Scientist: What are we starting from, and how does it sit?

The target is a bacterial transposase, or possibly one domain of it: MKRPRYFRPAWEMPEIYLYRAPVDFRKQANGLALLVEQELGHNPFSGALYAFTNRQRNKIKCLMWEDNGFVLYYKALAEERFKWPGPSDDLMALNGEQINWLLDGYDITLLKGHKTLRYDHVG

The starting design is a 76-residue minibinder: GAEEEAAELRAELDELIEEFQRRQSPDPRRQLEFMDELQREADERLEGRSANVRMKFVLSARGISVELEMRPPGER

Colleague: All structures and outcomes here are model predictions, with nothing measured. The binder's first strand pairs with the target's strand around Phe70 to Tyr74, backbone to backbone. Its second helix lies against target Gln28, Leu72 and Tyr74, and its tail reaches target Asp104.

Scientist: The first step gives the binder valine in place of Asp36, which touches target Gln28, and isoleucine in place of Ala51, backbone-bonded to target Ala76. What happens?

Colleague: It scores far below the start, with no reliable placement. Both side chains branch near the backbone, which may suit neither helix nor loop.

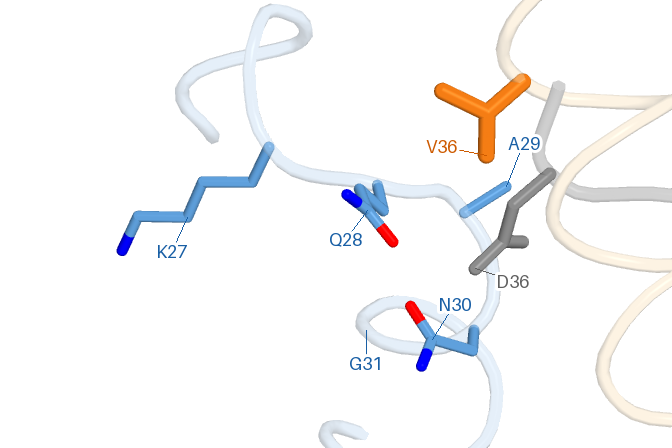
Valine (orange) in place of Asp36 (gray), with target Lys27 to Gly31 (blue). The close-ups each come from a single predicted structure, whose polar contacts are dashed; the text follows the consensus of the predictions, so the two can differ.

Scientist: What about leucine in place of Asp36, asparagine in place of Arg40, tyrosine in place of Leu46 and aspartate in place of Pro73? The first two sit by target Gln28; the others contact target Tyr74 and Lys75, respectively.

Colleague: That also scores far below the start. No dependable complex emerges, so no single replacement can be blamed.

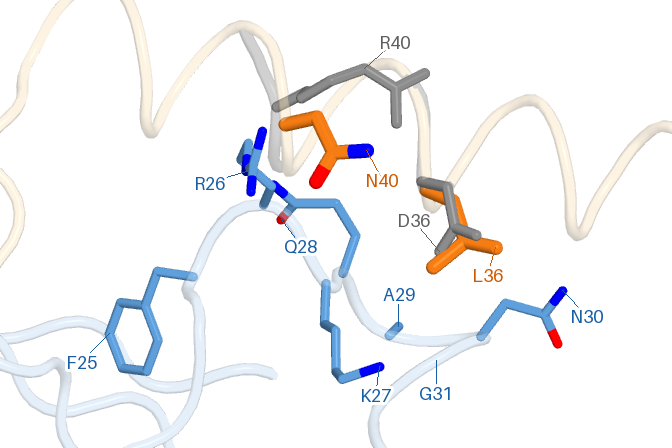
Leucine in place of Asp36 and asparagine in place of Arg40, overlaid on the earlier pose near target Gln28.

Scientist: And glutamate in place of Asp43, with aspartate in place of Glu69? The originals form salt bridges with target Lys59 and Arg3.

Colleague: This scores above the start and becomes the working design, on which further steps build. Glu43 pairs with target Lys61 and rests against Tyr74, while binder Asp69 has no stable partner. The binder shifts, and its Val53 now bonds to target Ala76. Glutamate's longer reach may favor this alignment, though either replacement could contribute.

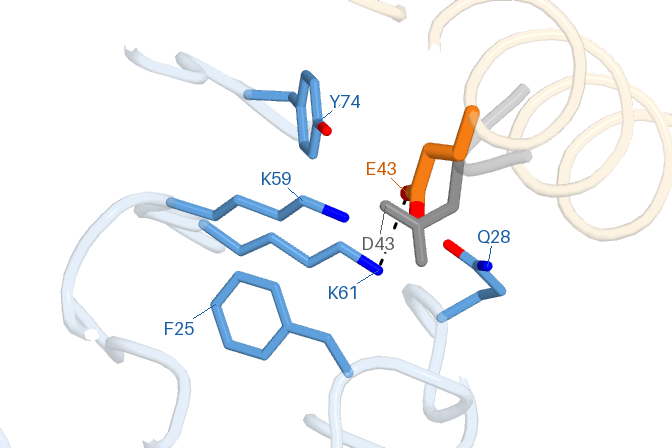
Glutamate in place of Asp43, with target Lys59, Lys61 and Tyr74.

Scientist: Next is glycine in place of Ala51, which grazes target Ala76 and Ala78, and aspartate in place of Arg71, which grazes target Arg3.

Colleague: The pair scores below the working design. Gly51 only brushes target Ala78, Asp71 holds nothing steadily, and binder Lys56 and Pro73 lose packing. Glycine may loosen the loop.

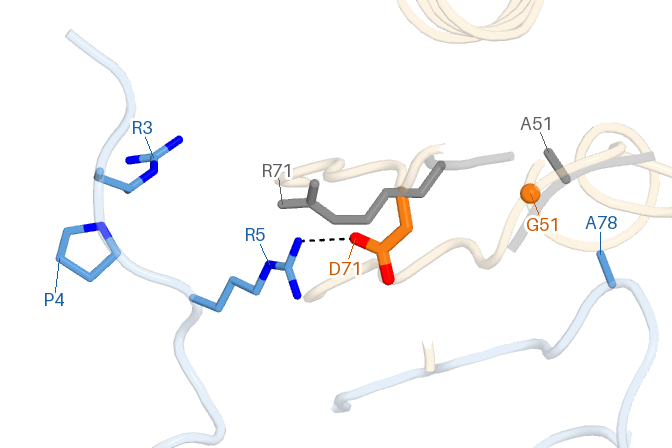
Aspartate in place of Arg71 and glycine in place of Ala51, with target Arg3 and Ala78.

Scientist: Suppose it is valine in place of Ala51, plus threonine in place of Val58, which lies against target Val71?

Colleague: It scores about level and is not kept. Both positions retain their contacts, probably because threonine resembles valine in shape and position 51 is peripheral.

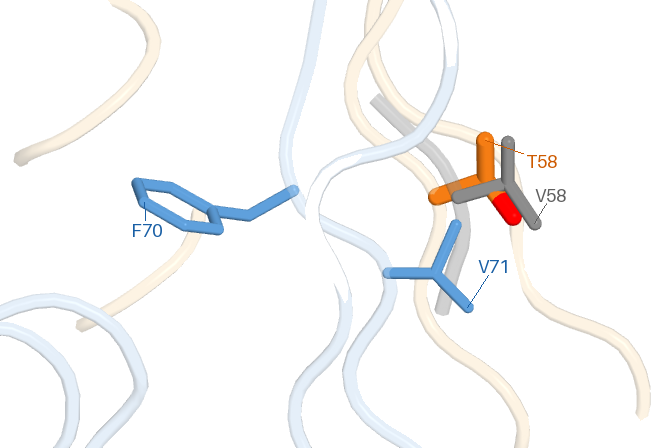
Threonine in place of Val58, with target Phe70 and Val71.

Scientist: How about threonine in place of Asn52, which contacts target Leu77 and bonds to Ala78, and serine in place of Val53, paired with target Ala76?

Colleague: That scores far below the working design, and its placement is uncertain. Losing asparagine's hydrogen bond might unfasten this end of the strand.

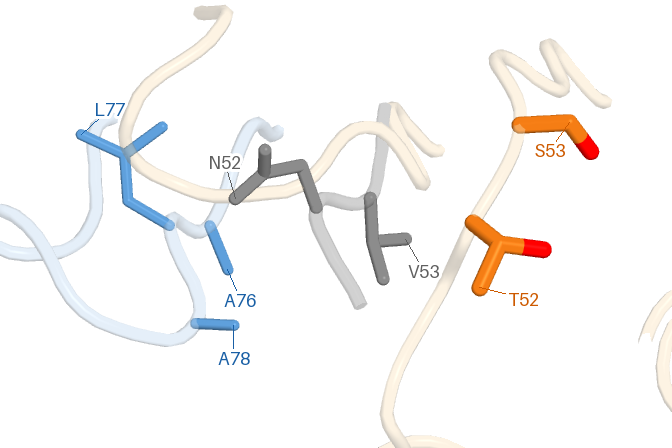
Threonine in place of Asn52 and serine in place of Val53, overlaid on the earlier pose by target Ala76 to Ala78.

Scientist: Now take lysine in place of Val53, tyrosine in place of Lys56, arginine in place of Val58 and phenylalanine in place of Leu59. Between them, the originals contact target Ala76, Phe7, Val71 and Phe70.

Colleague: The variant scores far below, without a convincing docked arrangement. So many larger side chains could crowd the paired strands.

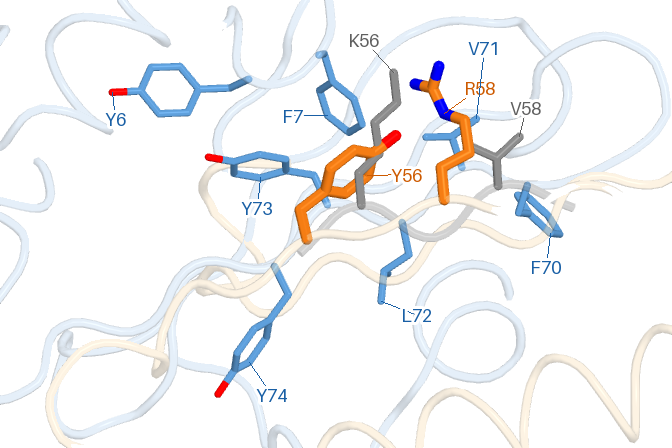
Tyrosine in place of Lys56 and arginine in place of Val58, overlaid on the earlier pose by target Phe7 and Val71.

Scientist: What of asparagine in place of Ser50, which skims target Ala78 and Glu79, and proline in place of Arg71, near target Arg3?

Colleague: Together they score far below. Asn50 meets target Ala78, but binder Asn52 and Pro73 lose packing. Pro71 has no lasting contact and, lacking a backbone amide hydrogen, may disrupt the binder's second strand.

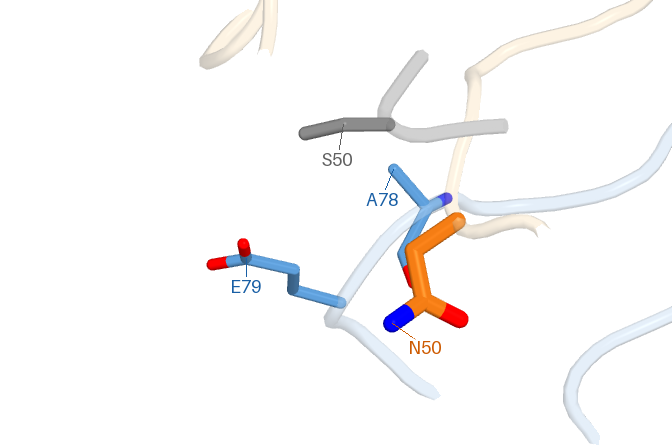
Asparagine in place of Ser50, with target Ala78 and Glu79.

Scientist: Then comes valine in place of Asn52, threonine in place of Arg54, tyrosine in place of Met55 and alanine in place of Arg71. Their respective target neighbors include Leu77, Lys75, Tyr74 and Arg3.

Colleague: This step scores below the working design. Thr54 adds contact with target Tyr73 and binder Tyr55 preserves the strand pairing. Val52, however, cannot make asparagine's bond to target Ala78, a plausible cost.

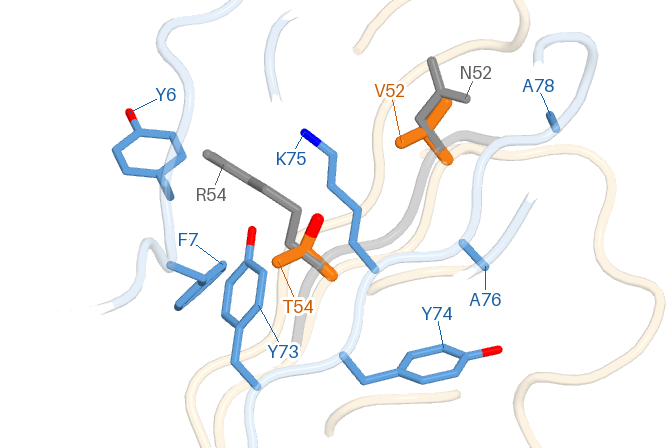
Threonine in place of Arg54 and valine in place of Asn52, with target Tyr73, Lys75 and Ala78.

Scientist: And valine in place of the lightly engaged Ala51, with aspartate in place of Phe57, which pairs with and leans on target Leu72?

Colleague: It scores far below, with no trustworthy pose. Val51 is tolerated in an earlier step, so suspicion falls on aspartate, a poor strand former that puts charge beside a hydrophobic residue.

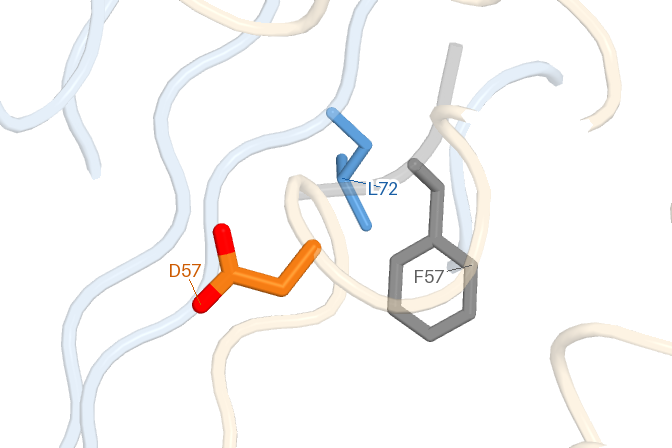
Aspartate in place of Phe57, overlaid on the earlier pose by target Leu72.

Scientist: What follows from tyrosine in place of Asn52 and isoleucine in place of Lys56? The originals bond to the target backbone at Ala78 and Phe7.

Colleague: The result scores far below. Tyr52 lies against target Lys75, and Ile56 against target Phe7 and Tyr73. That packing apparently cannot make up for the lost hydrogen bonds.

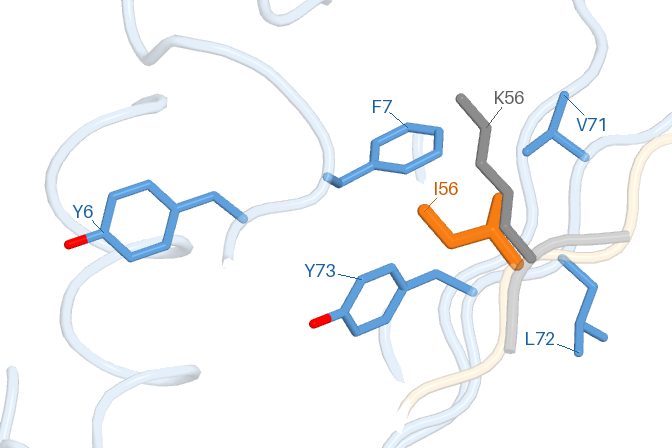
Isoleucine in place of Lys56, with target Phe7 and Tyr73.

Scientist: Consider proline in place of Ala2, isoleucine in place of Gln39, alanine in place of Val53 and serine in place of Arg54. Ala2 has no regular partner, Gln39 contacts target Gln28, Ala29 and Leu72, Val53 pairs with target Ala76, and Arg54 sits by target Arg3 and Lys75.

Colleague: This scores above the working design, and all four carry forward. Ile39 still touches target Gln28 and Leu72, binder Ala53 keeps its backbone bond, and Ser54 meets target Tyr73. Relieving repulsion from target Arg3 may help, as may a hydrophobic neighbor for target Leu72, but neither effect is isolated.

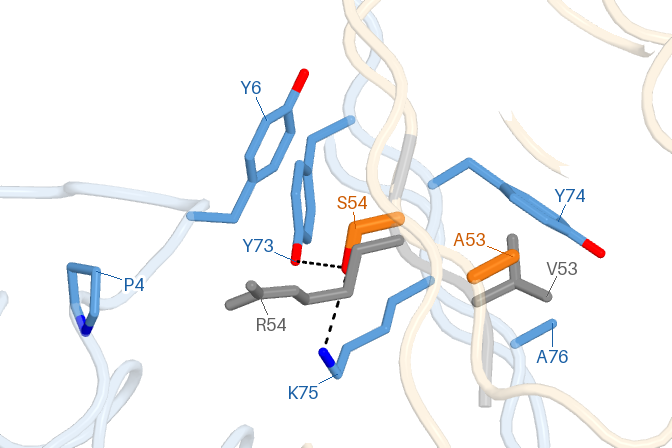
Serine in place of Arg54 and alanine in place of Val53, with target Tyr73 to Ala76.

Scientist: Next are serine in place of Asp36, proline in place of Ala51, valine in place of Ser54 and proline in place of Val58. Asp36 now bonds to the backbone of target Ala29 and Asn30; the others adjoin target Ala78, Tyr73 and Val71.

Colleague: They score far below the new working design, leaving the docking unresolved. Proline within the pairing strand is a likely problem, and serine may be too short for aspartate's bonds.

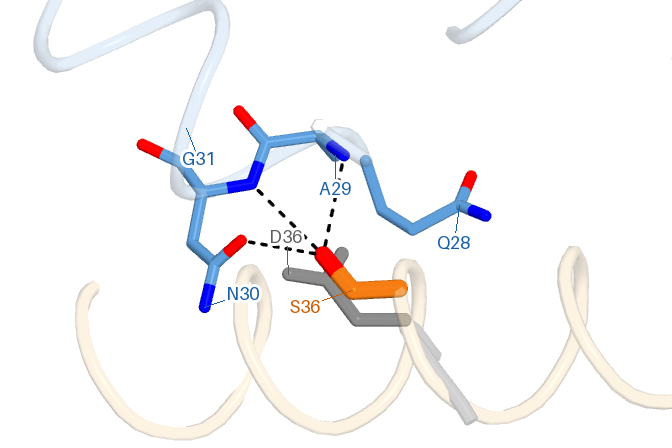
Serine in place of Asp36, with target Gln28 to Gly31.

Scientist: What about valine in place of Gln24, aspartate in place of both Glu43 and Ser50, and valine in place of Ala53? Gln24 lacks a stable partner, Glu43 contacts target Gln28, Lys61 and Tyr74, Ser50 skims target Ala78, and Ala53 pairs with target Ala76.

Colleague: That combination scores below. Asp43 bridges target Lys59 and Lys61 but loses the bond to Gln28, while binder Asp50 approaches the like-charged target Glu79. Either could hurt. Contacts at the other two positions are unchanged.

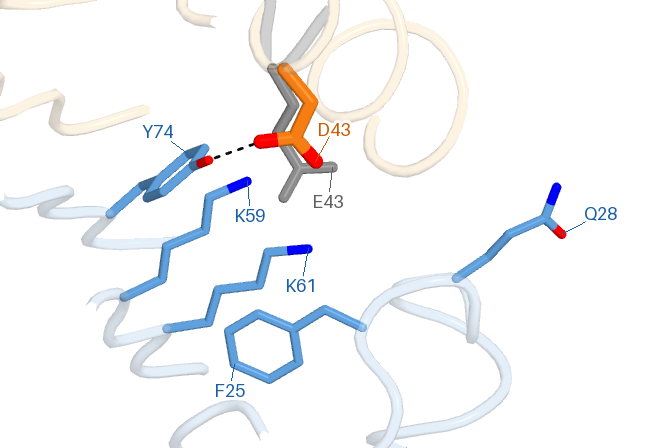
Aspartate in place of Glu43, with target Gln28, Lys59, Lys61 and Tyr74.

Scientist: And aspartate in place of Ala53, opposite target Ala76, with tryptophan in place of Lys56, against target Val71?

Colleague: It scores far below and cannot be placed with confidence. Aspartate may destabilize the strand, or tryptophan may be too bulky.

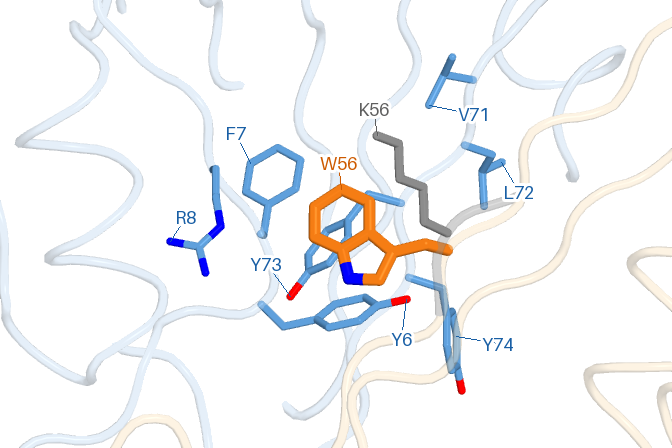
Tryptophan in place of Lys56, overlaid on the earlier pose by target Phe7, Val71 and Tyr73.

Scientist: How does valine in place of Ala51 fare alongside aspartate in place of Arg62? Ala51 grazes target Ala76 and Ala78, and Arg62 has no persistent target contact.

Colleague: The pair scores above the working design and takes over. Neither position gains a contact, so local contacts do not explain it. Elsewhere, binder Leu32 reaches target Phe70, and binder Arg76 bonds to the backbone of target Asp104.

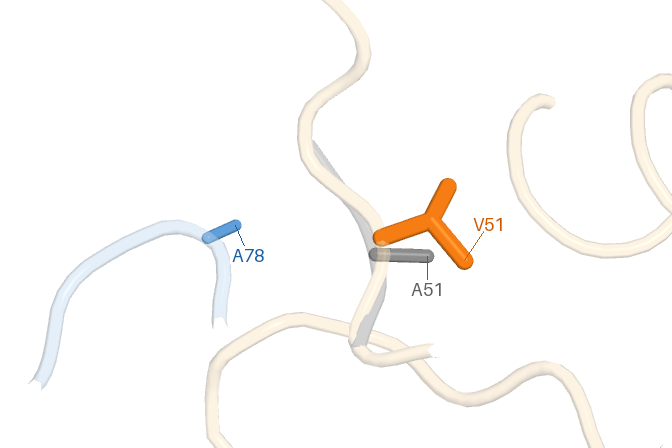
Valine in place of Ala51, with target Ala78.

Scientist: Now tyrosine in place of Asp36, bonded to target Ala29 and Asn30, and tryptophan in place of Leu46, against target Tyr74?

Colleague: Those score below the working design. Tyr36 touches target Asn30 and Gly31 without the backbone bonds, and Trp46 trades target Tyr74 for Lys59, Ala76 and Leu77. Bulk seems a poor substitute for the original fit.

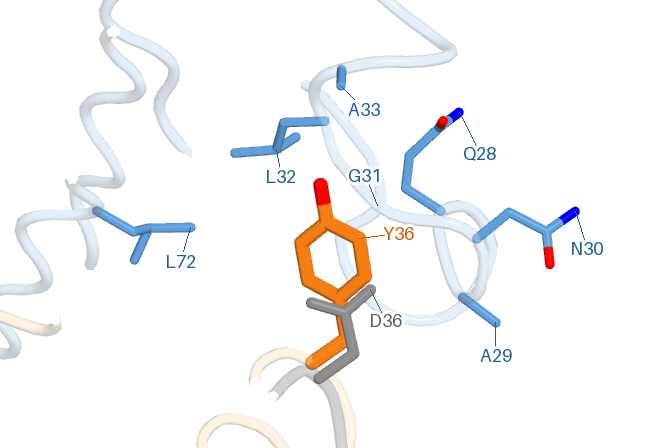
Tyrosine in place of Asp36, with target Ala29, Asn30 and Gly31.

Scientist: What of isoleucine in place of Met55, paired with target Tyr74, and tyrosine in place of Leu68, which has no firm target contact?

Colleague: The design scores much the same, and neither is adopted. Ile55 keeps methionine's pairing and packing, suggesting that either hydrophobic side chain serves. Binder Tyr68 remains unengaged.

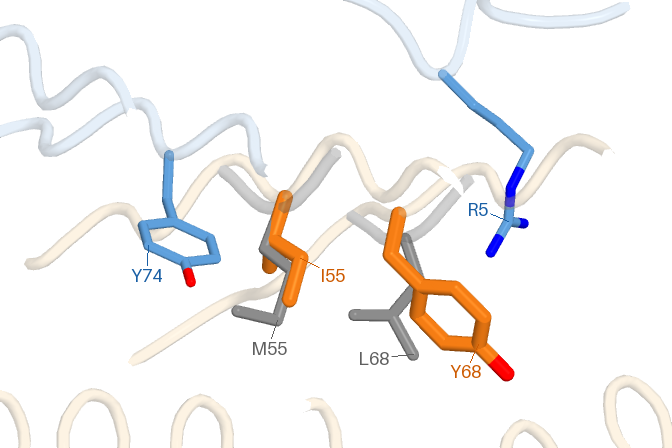
Isoleucine in place of Met55 and tyrosine in place of Leu68, with target Arg5 and Tyr74.

Scientist: And phenylalanine in place of Lys56, against target Val71, with methionine in place of the unengaged Glu67?

Colleague: It scores roughly even, so the working design stands. Phe56 adds contact with target Tyr73 and Met67 with target Tyr6, but extra packing here appears to bring little.

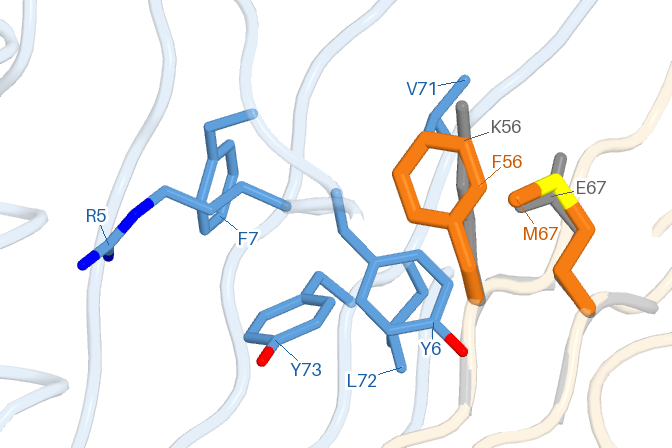
Phenylalanine in place of Lys56 and methionine in place of Glu67, with target Tyr6, Val71 and Tyr73.

Scientist: Which design is best overall?

Colleague: The one carrying Pro2, Ile39, Glu43, Val51, Ala53, Ser54, Asp62 and Asp69. It scores far above the start, with a confidently predicted interface.

Its sequence is: GPEEEAAELRAELDELIEEFQRRQSPDPRRQLEFMDELIREAEERLEGRSVNASMKFVLSADGISVELDMRPPGER

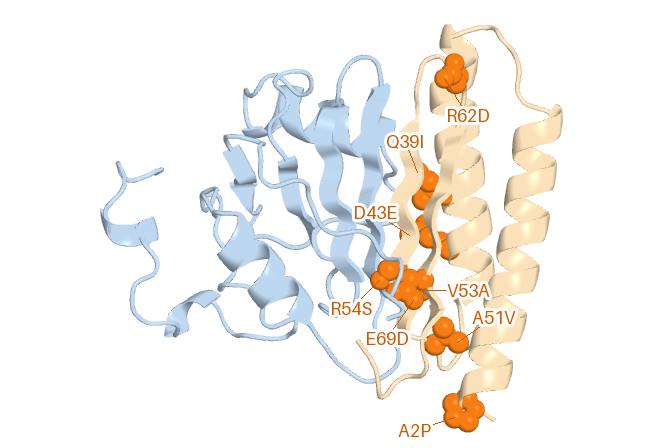
The final complex, with the target pale blue, the binder pale orange and side chains that differ from the start as orange spheres.

Scientist: So what does this target want from a binder?

Colleague: The predictions favor an intact strand, with binder positions 53, 55, 57 and 59 paired to target Ala76, Tyr74, Leu72 and Phe70. Nonpolar side chains suit those positions, with asparagine at 52 bonding to target Ala78 and perhaps a small neutral residue at 54.

On the binder's helix, they favor aspartate at 36 for the backbone of target Ala29 and Asn30, glutamate at 43 for target Lys61 and Gln28, and medium-sized hydrophobic residues at 32, 39 and 46. In the tail, Arg76 pairs with target Glu80.

They disfavor proline in either strand, charge at 53 or 57, and exchanging the hydrogen bonds at 36 or 52 for packing alone. Since every step combines replacements, each of these preferences remains an inference.